# Mutations in a minibinder against a DUF5753 domain-containing protein

A tryptophan stands out on one helix of the target, a DUF5753 domain-containing protein from Actinomycetes. It shares the site with several arginines and a loop bearing phenylalanine, proline and valine. The binder is a 76-residue helical miniprotein. All structures and outcomes here are model predictions, and none comes from an experiment.

Target sequence: MPTKRAELDALLRFYEASQEDIDEIKTLAKGANQRGWWQACRGAVPRWFRRYVGLESAAVEIRTFETELIPGLLQTESYTTAIIEALNPELSGEERDRQVKVRAERQTRLLHGGQTRLLAVVSEGAIRRMVGGPEVMREQLRFLLEVRGPAKLEVQVIPNDAGAHPATGFPFVLLRFPNDVAPTLAHTESLTSAAYHDRQADVDTYTLTFDRLRAAALSPSASAALLEQVVSELESV

Starting binder: SLRFLIEQAERIRAHPEDFSSDEIYALLTRGALDIDDDDLFDRAMDAVMGDPDRTIAQKVDLLVPIIREYLARYGH

Here is the predicted structure of the unmutated complex.
């Protein structure tokens, strides 16, 4: 997606299209892409996940904190497959592959084609949990190193020796929408439920908590160094 | 709230030039996605996403009554 969008931008600039014409073409391409994801999702995934995917697709900023897992938007297909198998071992291979494909398509559209900024804070425990075995996990961590970019995606790690922090044990997502045209949402999941919090006091609490988590985390460069260290440790096994 | 989203949808219908395309998409999508009823949710998503030729006014005219039906059924 980003390569095609970058190629389109370059082509339009080469032909000296007006900024207004360029913006209109980008809007049309985005609209077609958005319709495509809805049609692809409609029969393939549960309604609660379609709701989340829709909200995610409309956000301009996604802030996510994870304690035990790599954030879903940052998962490789192999990592996602391992998680789905653990969560629902009775799924047929075909059903699992459809869910994996939908999640991979979310990643491609959001990270490569959209304007959405993603800020992720993960616990060191999440980057060390051996999901899918060493080869799957090594691929996953290398992917995190490859996709980082300060303008669009930041990944920070809270090291194990940081001790307690304000959201110990409470993963969550914050979704912010363009020009606050709709209220910010906080999203949390438990084993048997998912919740959305849109009361301003709740959103304020999650926002402040996320800011404190970022302050407790390693810098982006120190986080990358820790990721590299974990990758190196997996290779020596 | 869904009542706030109805008000914003009516503003978009009356004066779409005051909003960017991303804002319109986010608000209409959010209005449909906040519906926690399977039948109404499917109808709302079809109103917003089901026909690429619909104008903004047509989408709002389909979506707002569905949101009001949801509120009548589940709101107090």
């Amino acid at each position: 997606m980003p390569t095609k969008r970058a190629e389109l931008d370059a082509l339009l600039r080469f032909y000296e299209a007006s900024q207004e014409d360029i913006d209109e073409i980008k809007t049309l391409a985005k609209g077609a892409n958005q319709r495509g994801w809805w049609q692809a999702c409609r029969g393939a995934v549960p309604r609660w996940f379609r709701r989340y995917v829709g909200l995610e697709s409309a956000a301009v900023e996604i802030r996510t904190f994870e304690t035990e897992l790599i954030p879903g938007l940052l998962q490789t297909e192999s990592y996602t497959t391992a998680i789905i198998e653990a969560l629902n071992p009775e799924l047929s291979g075909e059903e699992r592959d459809r869910q994996v494909k939908v999640r991979a398509e979310r990643q491609t559209r959001l990270l490569h084609g959209g304007q959405t900024r993603l800020l992720a804070v993960v616990s060191e425990g999440a980057i060390r949990r051996m999901v899918g075995g060493p080869e799957v996990m090594r691929e996953q961590l290398r992917f995190l190193l490859e996709v980082r970019g300060p303008a669009k995606l930041e990944v920070q790690v809270i090291p194990n020796d940081a001790g307690a922090h304000p959201a110990t044990g409470f993963p969550f997502v914050l979704l912010r929408f363009p020009n606050d045209v709709a209220p910010t949402l906080a999203h949390t999941e438990s084993l048997t439920s998912a919740a959305y919090h849109d009361r301003q006091a709740d959103v304020d609490t999650y926002t402040l908590t996320f800011d404190r988590l970022r302050a407790a985390a390693l810098s982006p460069s120190a986080s990358a160094a820790l990721l590299e260290q974990v990758v190196s440790e997996l290779e020596s096994v | 709230s869904l009542r706030f989203l109805i008000e914003q949808a009516e503003r978009i219908r009356a004066h779409p030039e005051d909003f960017s395309s991303d804002e319109i998409y986010a608000l209409l999508t959010r209005g449909a996605l906040d519906i926690d009823d399977d039948d109404l949710f499917d109808r709302a998503m079809d109103a917003v996403m089901g026909d690429p030729d619909r104008t903004i006014a047509q989408k709002v005219d389909l979506l707002v009554p569905i949101i009001r039906e949801y509120l009548a059924r589940y709101g107090h």

Each design is compared with the template, the best design up to that point.

## D42->W

Binder D42, on helix 3, forms a salt bridge with target R47. With tryptophan there, the modelled interface deteriorates sharply, and the template stays. The model cannot place this binder reliably, so its contacts are unknown. Lost charge pairing, added bulk or both may be responsible.

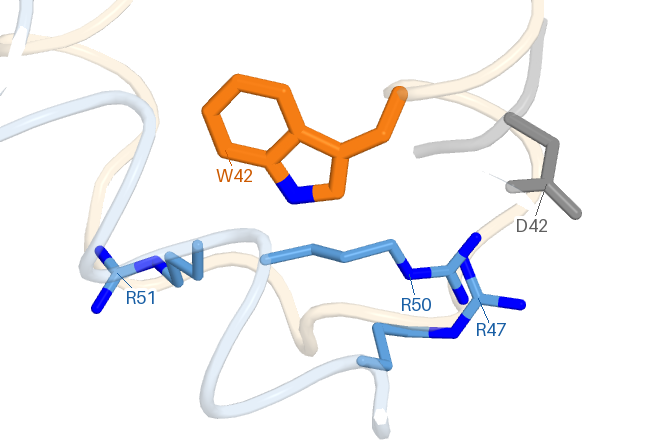
D42->W is laid onto the template's pose near target R47, R50 and R51, with the old side chain gray, the new one orange and target residues blue. Dashes in these pictures mark polar contacts in a single prediction; some don't hold up in repeat predictions, and the text doesn't count them.

## R30->L

On binder helix 2, R30 lies against target A182 and L185 and hydrogen-bonds to the P183 backbone. Leucine leaves predicted binding about level and is not kept. L30 meets target A58 and F177 in a shifted pose, where new contacts may simply offset those lost.

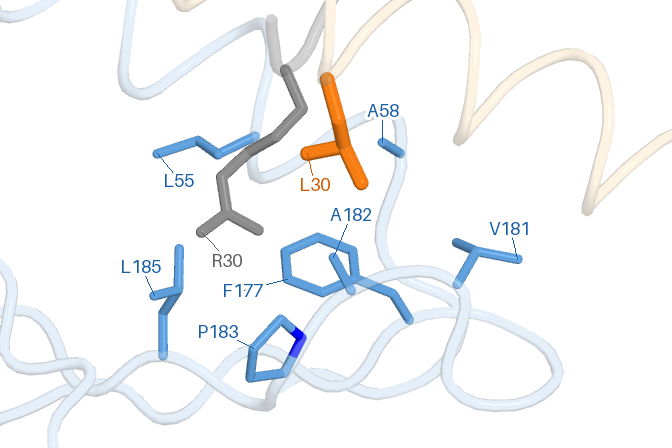
R30->L is shown with target residues including A58, F177, A182 and L185.

## R30->V/D34->M

Binder R30 touches target A182, P183 and L185, while D34, a turn further along, has no steady partner. This design is far more likely to bind, by the model, and becomes the template.

V30 nestles against target L55, F177 and A182, and M34 reaches L185. Binder helix 1 also joins in, with L5 on target A182 and Q8 bonded to the V181 backbone. Nonpolar side chains probably suit this hydrophobic patch better than charged ones, though neither mutation can be credited alone.

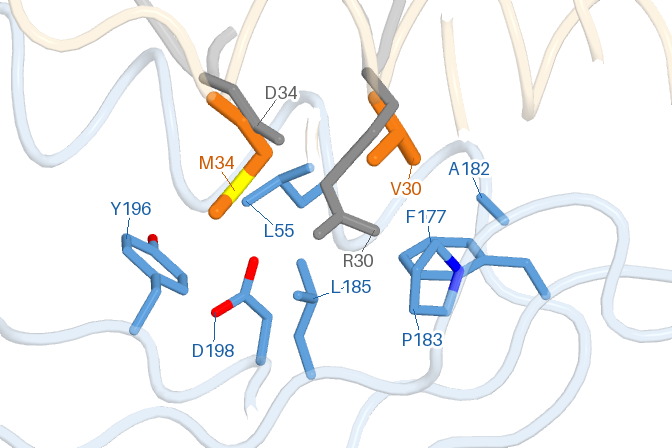
R30->V/D34->M appears among target residues including L55, F177, A182 and L185.

## Q8->V/R73->E

Binder Q8 hydrogen-bonds to the backbone of target V181; R73, on helix 4, makes no lasting target contact. The modelled interface deteriorates greatly, and both mutations are dropped. Neither new residue holds on to the target. The hydrogen bond is gone, but its effect cannot be separated here from that of the charge reversal.

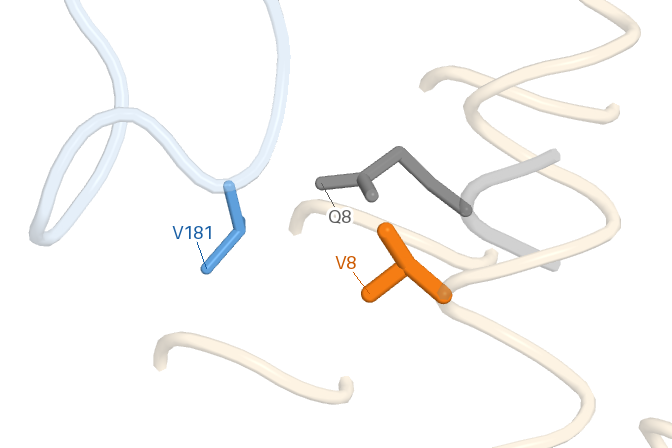
The Q8->V mutation is shown beside target V181.

## L27->V

L27, on binder helix 2, rests on target V181. The modelled interface improves with valine, which enters the template. V27 touches the same partner, so the contacts do not explain the gain, though a shorter side chain may fit more easily against the loop.

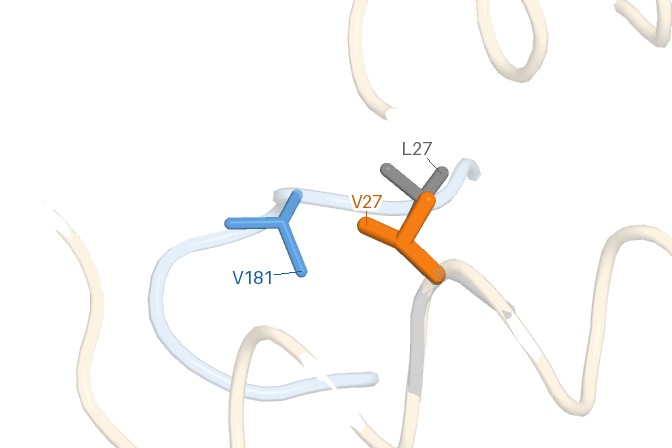
L27->V is drawn next to target V181.

## I35->V

Binder loop residue I35 hydrogen-bonds through its backbone to target R51. By the model, valine makes binding about as likely as before, and I35 stays. The bond persists, as expected for a contact that does not use the side chain.

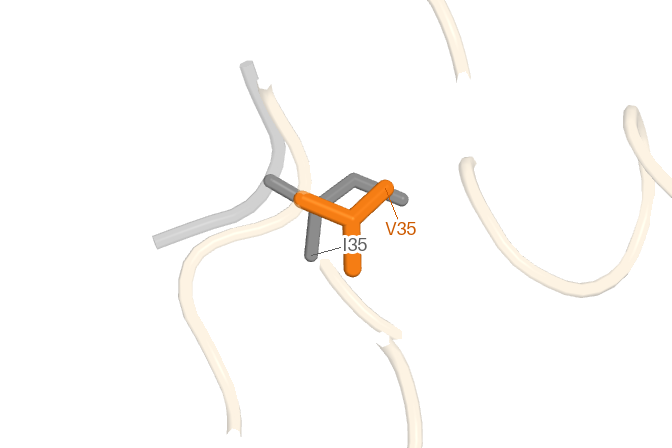
I35->V is shown with no target residue near enough to draw.

## D38->E

On binder helix 3, D38 lies against target R47 and forms a salt bridge with it. The modelled interface holds steady, so the template is unchanged. E38 still touches R47 but loses the bridge, which suggests that this charge pair contributes little.

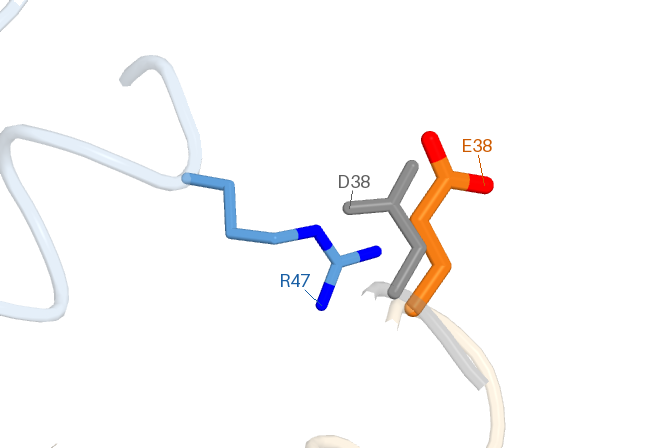
D38->E appears alongside target R47.

## F41->Q

Binder F41, also on helix 3, leans on target R47 and R51. Glutamine makes the design more likely to bind, by the model, and is carried forward.

Q41 hydrogen-bonds to R47, and a polar amide plausibly suits these arginine-rich surroundings better than a ring. Changes further away may also contribute: binder D22 switches its salt bridge from target K30 to R35, and binder Y25 trades contacts with target Q34 and W37 for R35.

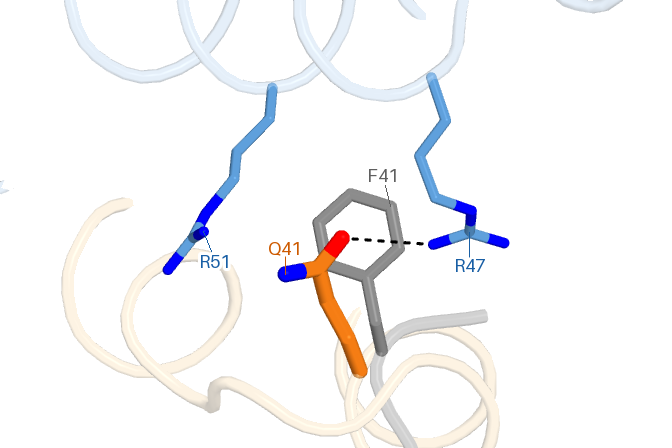
F41->Q is shown with target R47 and R51.

## F19->M

F19 sits in a binder loop without a regular target partner. Methionine makes little difference to the prediction and is not adopted. M19 does reach target V181, but another contact with this already well-covered valine seems to add little.

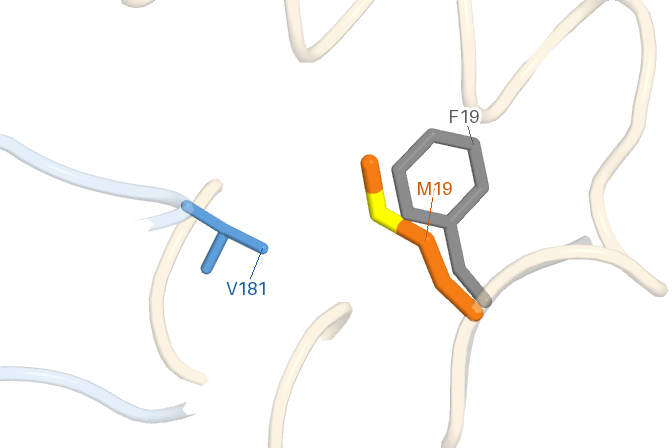
F19->M is drawn near target V181.

## Q8->V

Binder Q8, bonded to the backbone of target V181, now changes alone. Predicted binding is essentially unchanged, and the template keeps Q8. V8 only grazes V181, so the hydrogen bond appears dispensable. The earlier loss with Q8->V/R73->E therefore points toward R73->E or the combination, although the template has changed since.

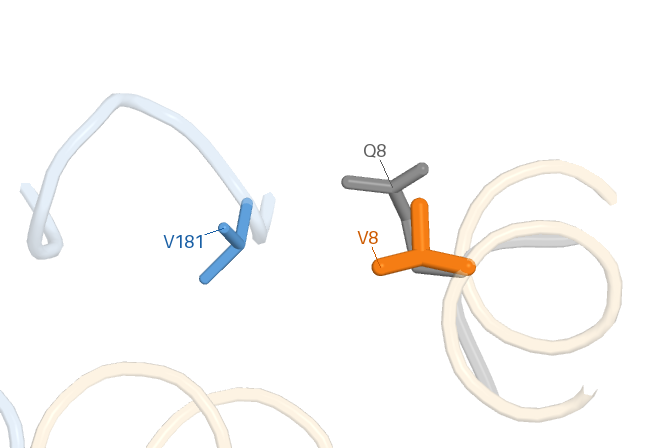
Q8->V appears beside target V181.

## D38->L

Binder D38 still makes its salt bridge with target R47. With leucine, the modelled interface neither improves nor deteriorates appreciably, and D38 remains. Like glutamate, leucine touches R47 without bridging to it, further evidence that charge is optional here.

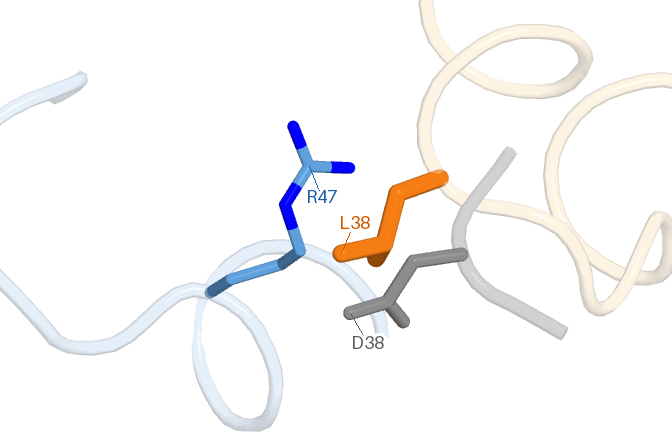
D38->L is shown next to target R47.

## A26->W

A26, on binder helix 2, tucks against target F177 and P178. The model rates the tryptophan design far less likely to bind, and it is set aside.

W26 touches target S57, A58 and P178 but not F177. Binder M34 gains a backbone bond to target R51, while binder L5, Q8 and E23 lose contacts with the target loop. The large ring probably pushes the binder away from that loop.

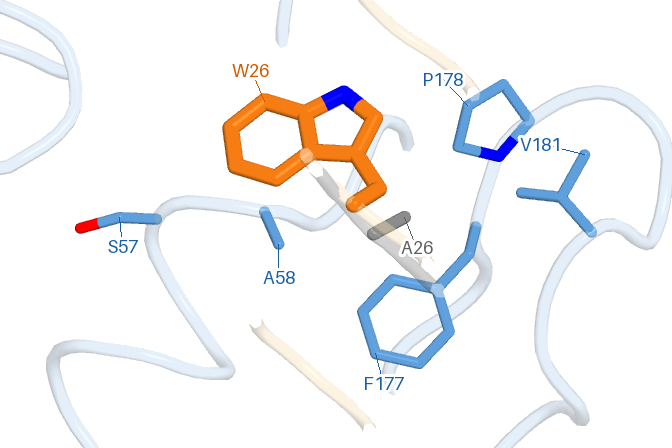
A26->W is drawn among target S57, A58, F177, P178 and V181.

## I35->E/M49->P

In this template, binder I35 only brushes target R51, and M49, on helix 3, lies against target G36 and Q39. A large deterioration of the modelled interface follows, so neither mutation is kept.

E35 contacts target Y196 and bonds to its backbone, while P49 meets W38. Binder L33 moves toward Y196, losing target W38, G54 and its backbone bond to R51. Proline may distort helix 3, or glutamate may pull the binder loop aside; this pair cannot distinguish the two.

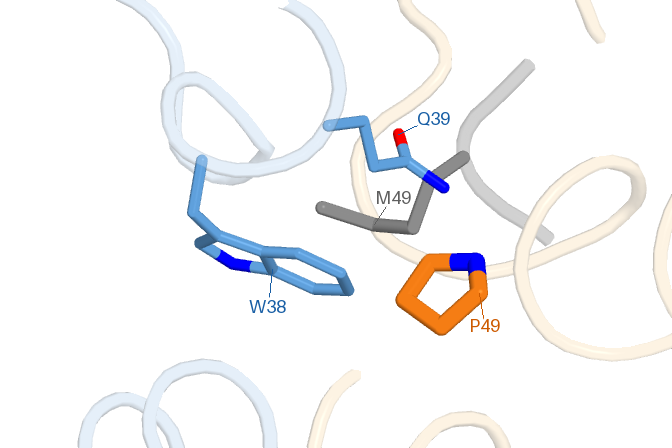
M49->P is shown near target W38 and Q39, with the old binder laid onto the new pose.

## L2->T/D22->V

Binder L2, on helix 1, has no stable target contact, whereas D22, on helix 2, pairs with target R35 and touches P178. The design is about as likely to bind as the template, by the model, and does not replace it.

T2 skims target D198, and V22 keeps P178 without the salt bridge. Binder Y25 and M49 rearrange their contacts around target Q34, R35 and W38, which may compensate.

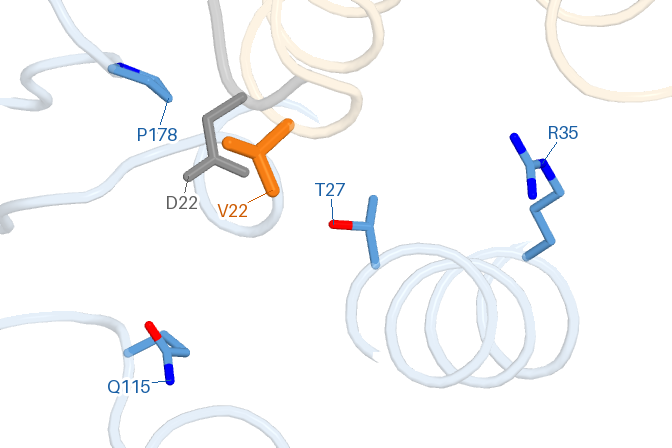
D22->V appears with target T27, R35, Q115 and P178.

## E23->N

E23, on binder helix 2, runs along target P178, N179 and V181 and hydrogen-bonds to N179. Asparagine leaves the modelled interface about as good as before, and E23 stays. The shorter N23 retains only V181, so the other contacts seem inessential.

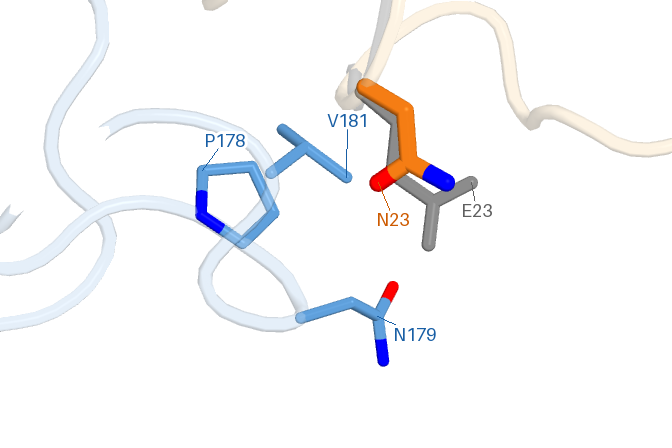
E23->N is drawn with target P178, N179 and V181.

## E23->W/M49->S

Binder E23 lines the target loop at P178, N179 and V181, while M49 meets target G36 and Q39. Binding becomes much less likely, by the model, and the template stands.

W23 touches N179 and V181, and S49 hydrogen-bonds to Q39. Binder F4 and L5 lose target P183, and Q8 loses its bond to V181. Bulk at 23 could displace helix 1, or serine could be too small to replace methionine. Both designs that alter M49 fare poorly, but neither isolates it.

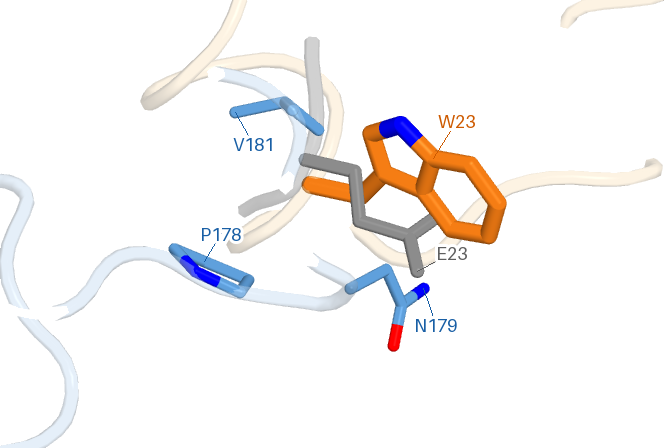
E23->W is shown beside target P178, N179 and V181.

## F4->L

F4, on binder helix 1, sits against target P183. The prediction hardly moves with leucine, and F4 is retained. L4 makes the same contact, suggesting that an aromatic ring is unnecessary here.

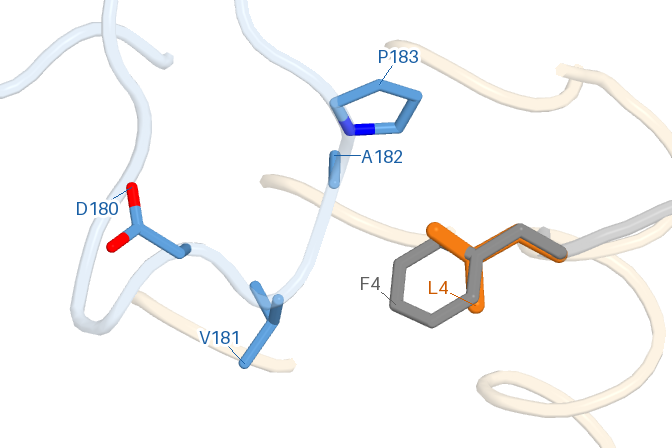
F4->L appears with target D180, V181, A182 and P183.

## L27->V/R30->V/D34->M/F41->Q

The best design overall carries these four mutations. By the model, it is far more likely to bind than the starting binder, and its interface is predicted with confidence.

Final binder: SLRFLIEQAERIRAHPEDFSSDEIYAVLTVGALMIDDDDLQDRAMDAVMGDPDRTIAQKVDLLVPIIREYLARYGH

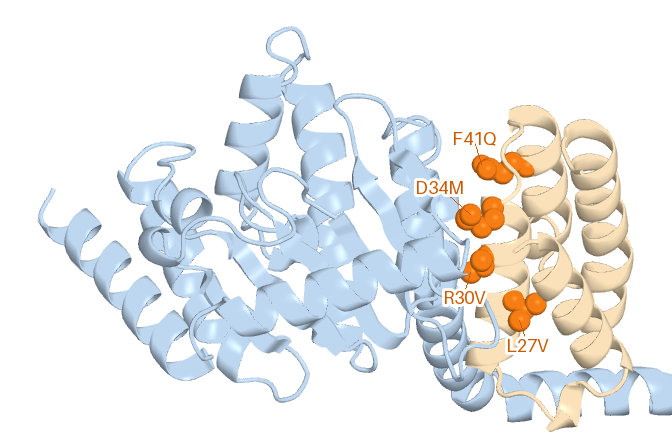
The final complex shows the target in pale blue and the binder in pale orange, with side chains that differ from the start as orange spheres.

## What this target wants from a binder

The predictions favor a largely nonpolar face on binder helix 2: a small alanine at 26 against target F177 and P178, valines at 27 and 30 against V181, L55, F177 and A182, and methionine at 34 against L185 and Y196. The support for V30 and M34 applies to them as a pair. Binder Y25, T29, L33 and M45 surround the target's tryptophan, W38, though none is varied here.

Facing target R47, the model prefers polar partners: glutamine over phenylalanine at binder position 41, and aspartate over tryptophan at 42. Binder positions 4, 8, 19, 22 and 38 each tolerate a substitution, even where it costs a hydrogen bond or salt bridge.

The predictions argue against tryptophan at binder position 26 or 42. They also suggest caution with replacing M49 and with E23->W, I35->E and R73->E, although each of these appears only alongside a second mutation.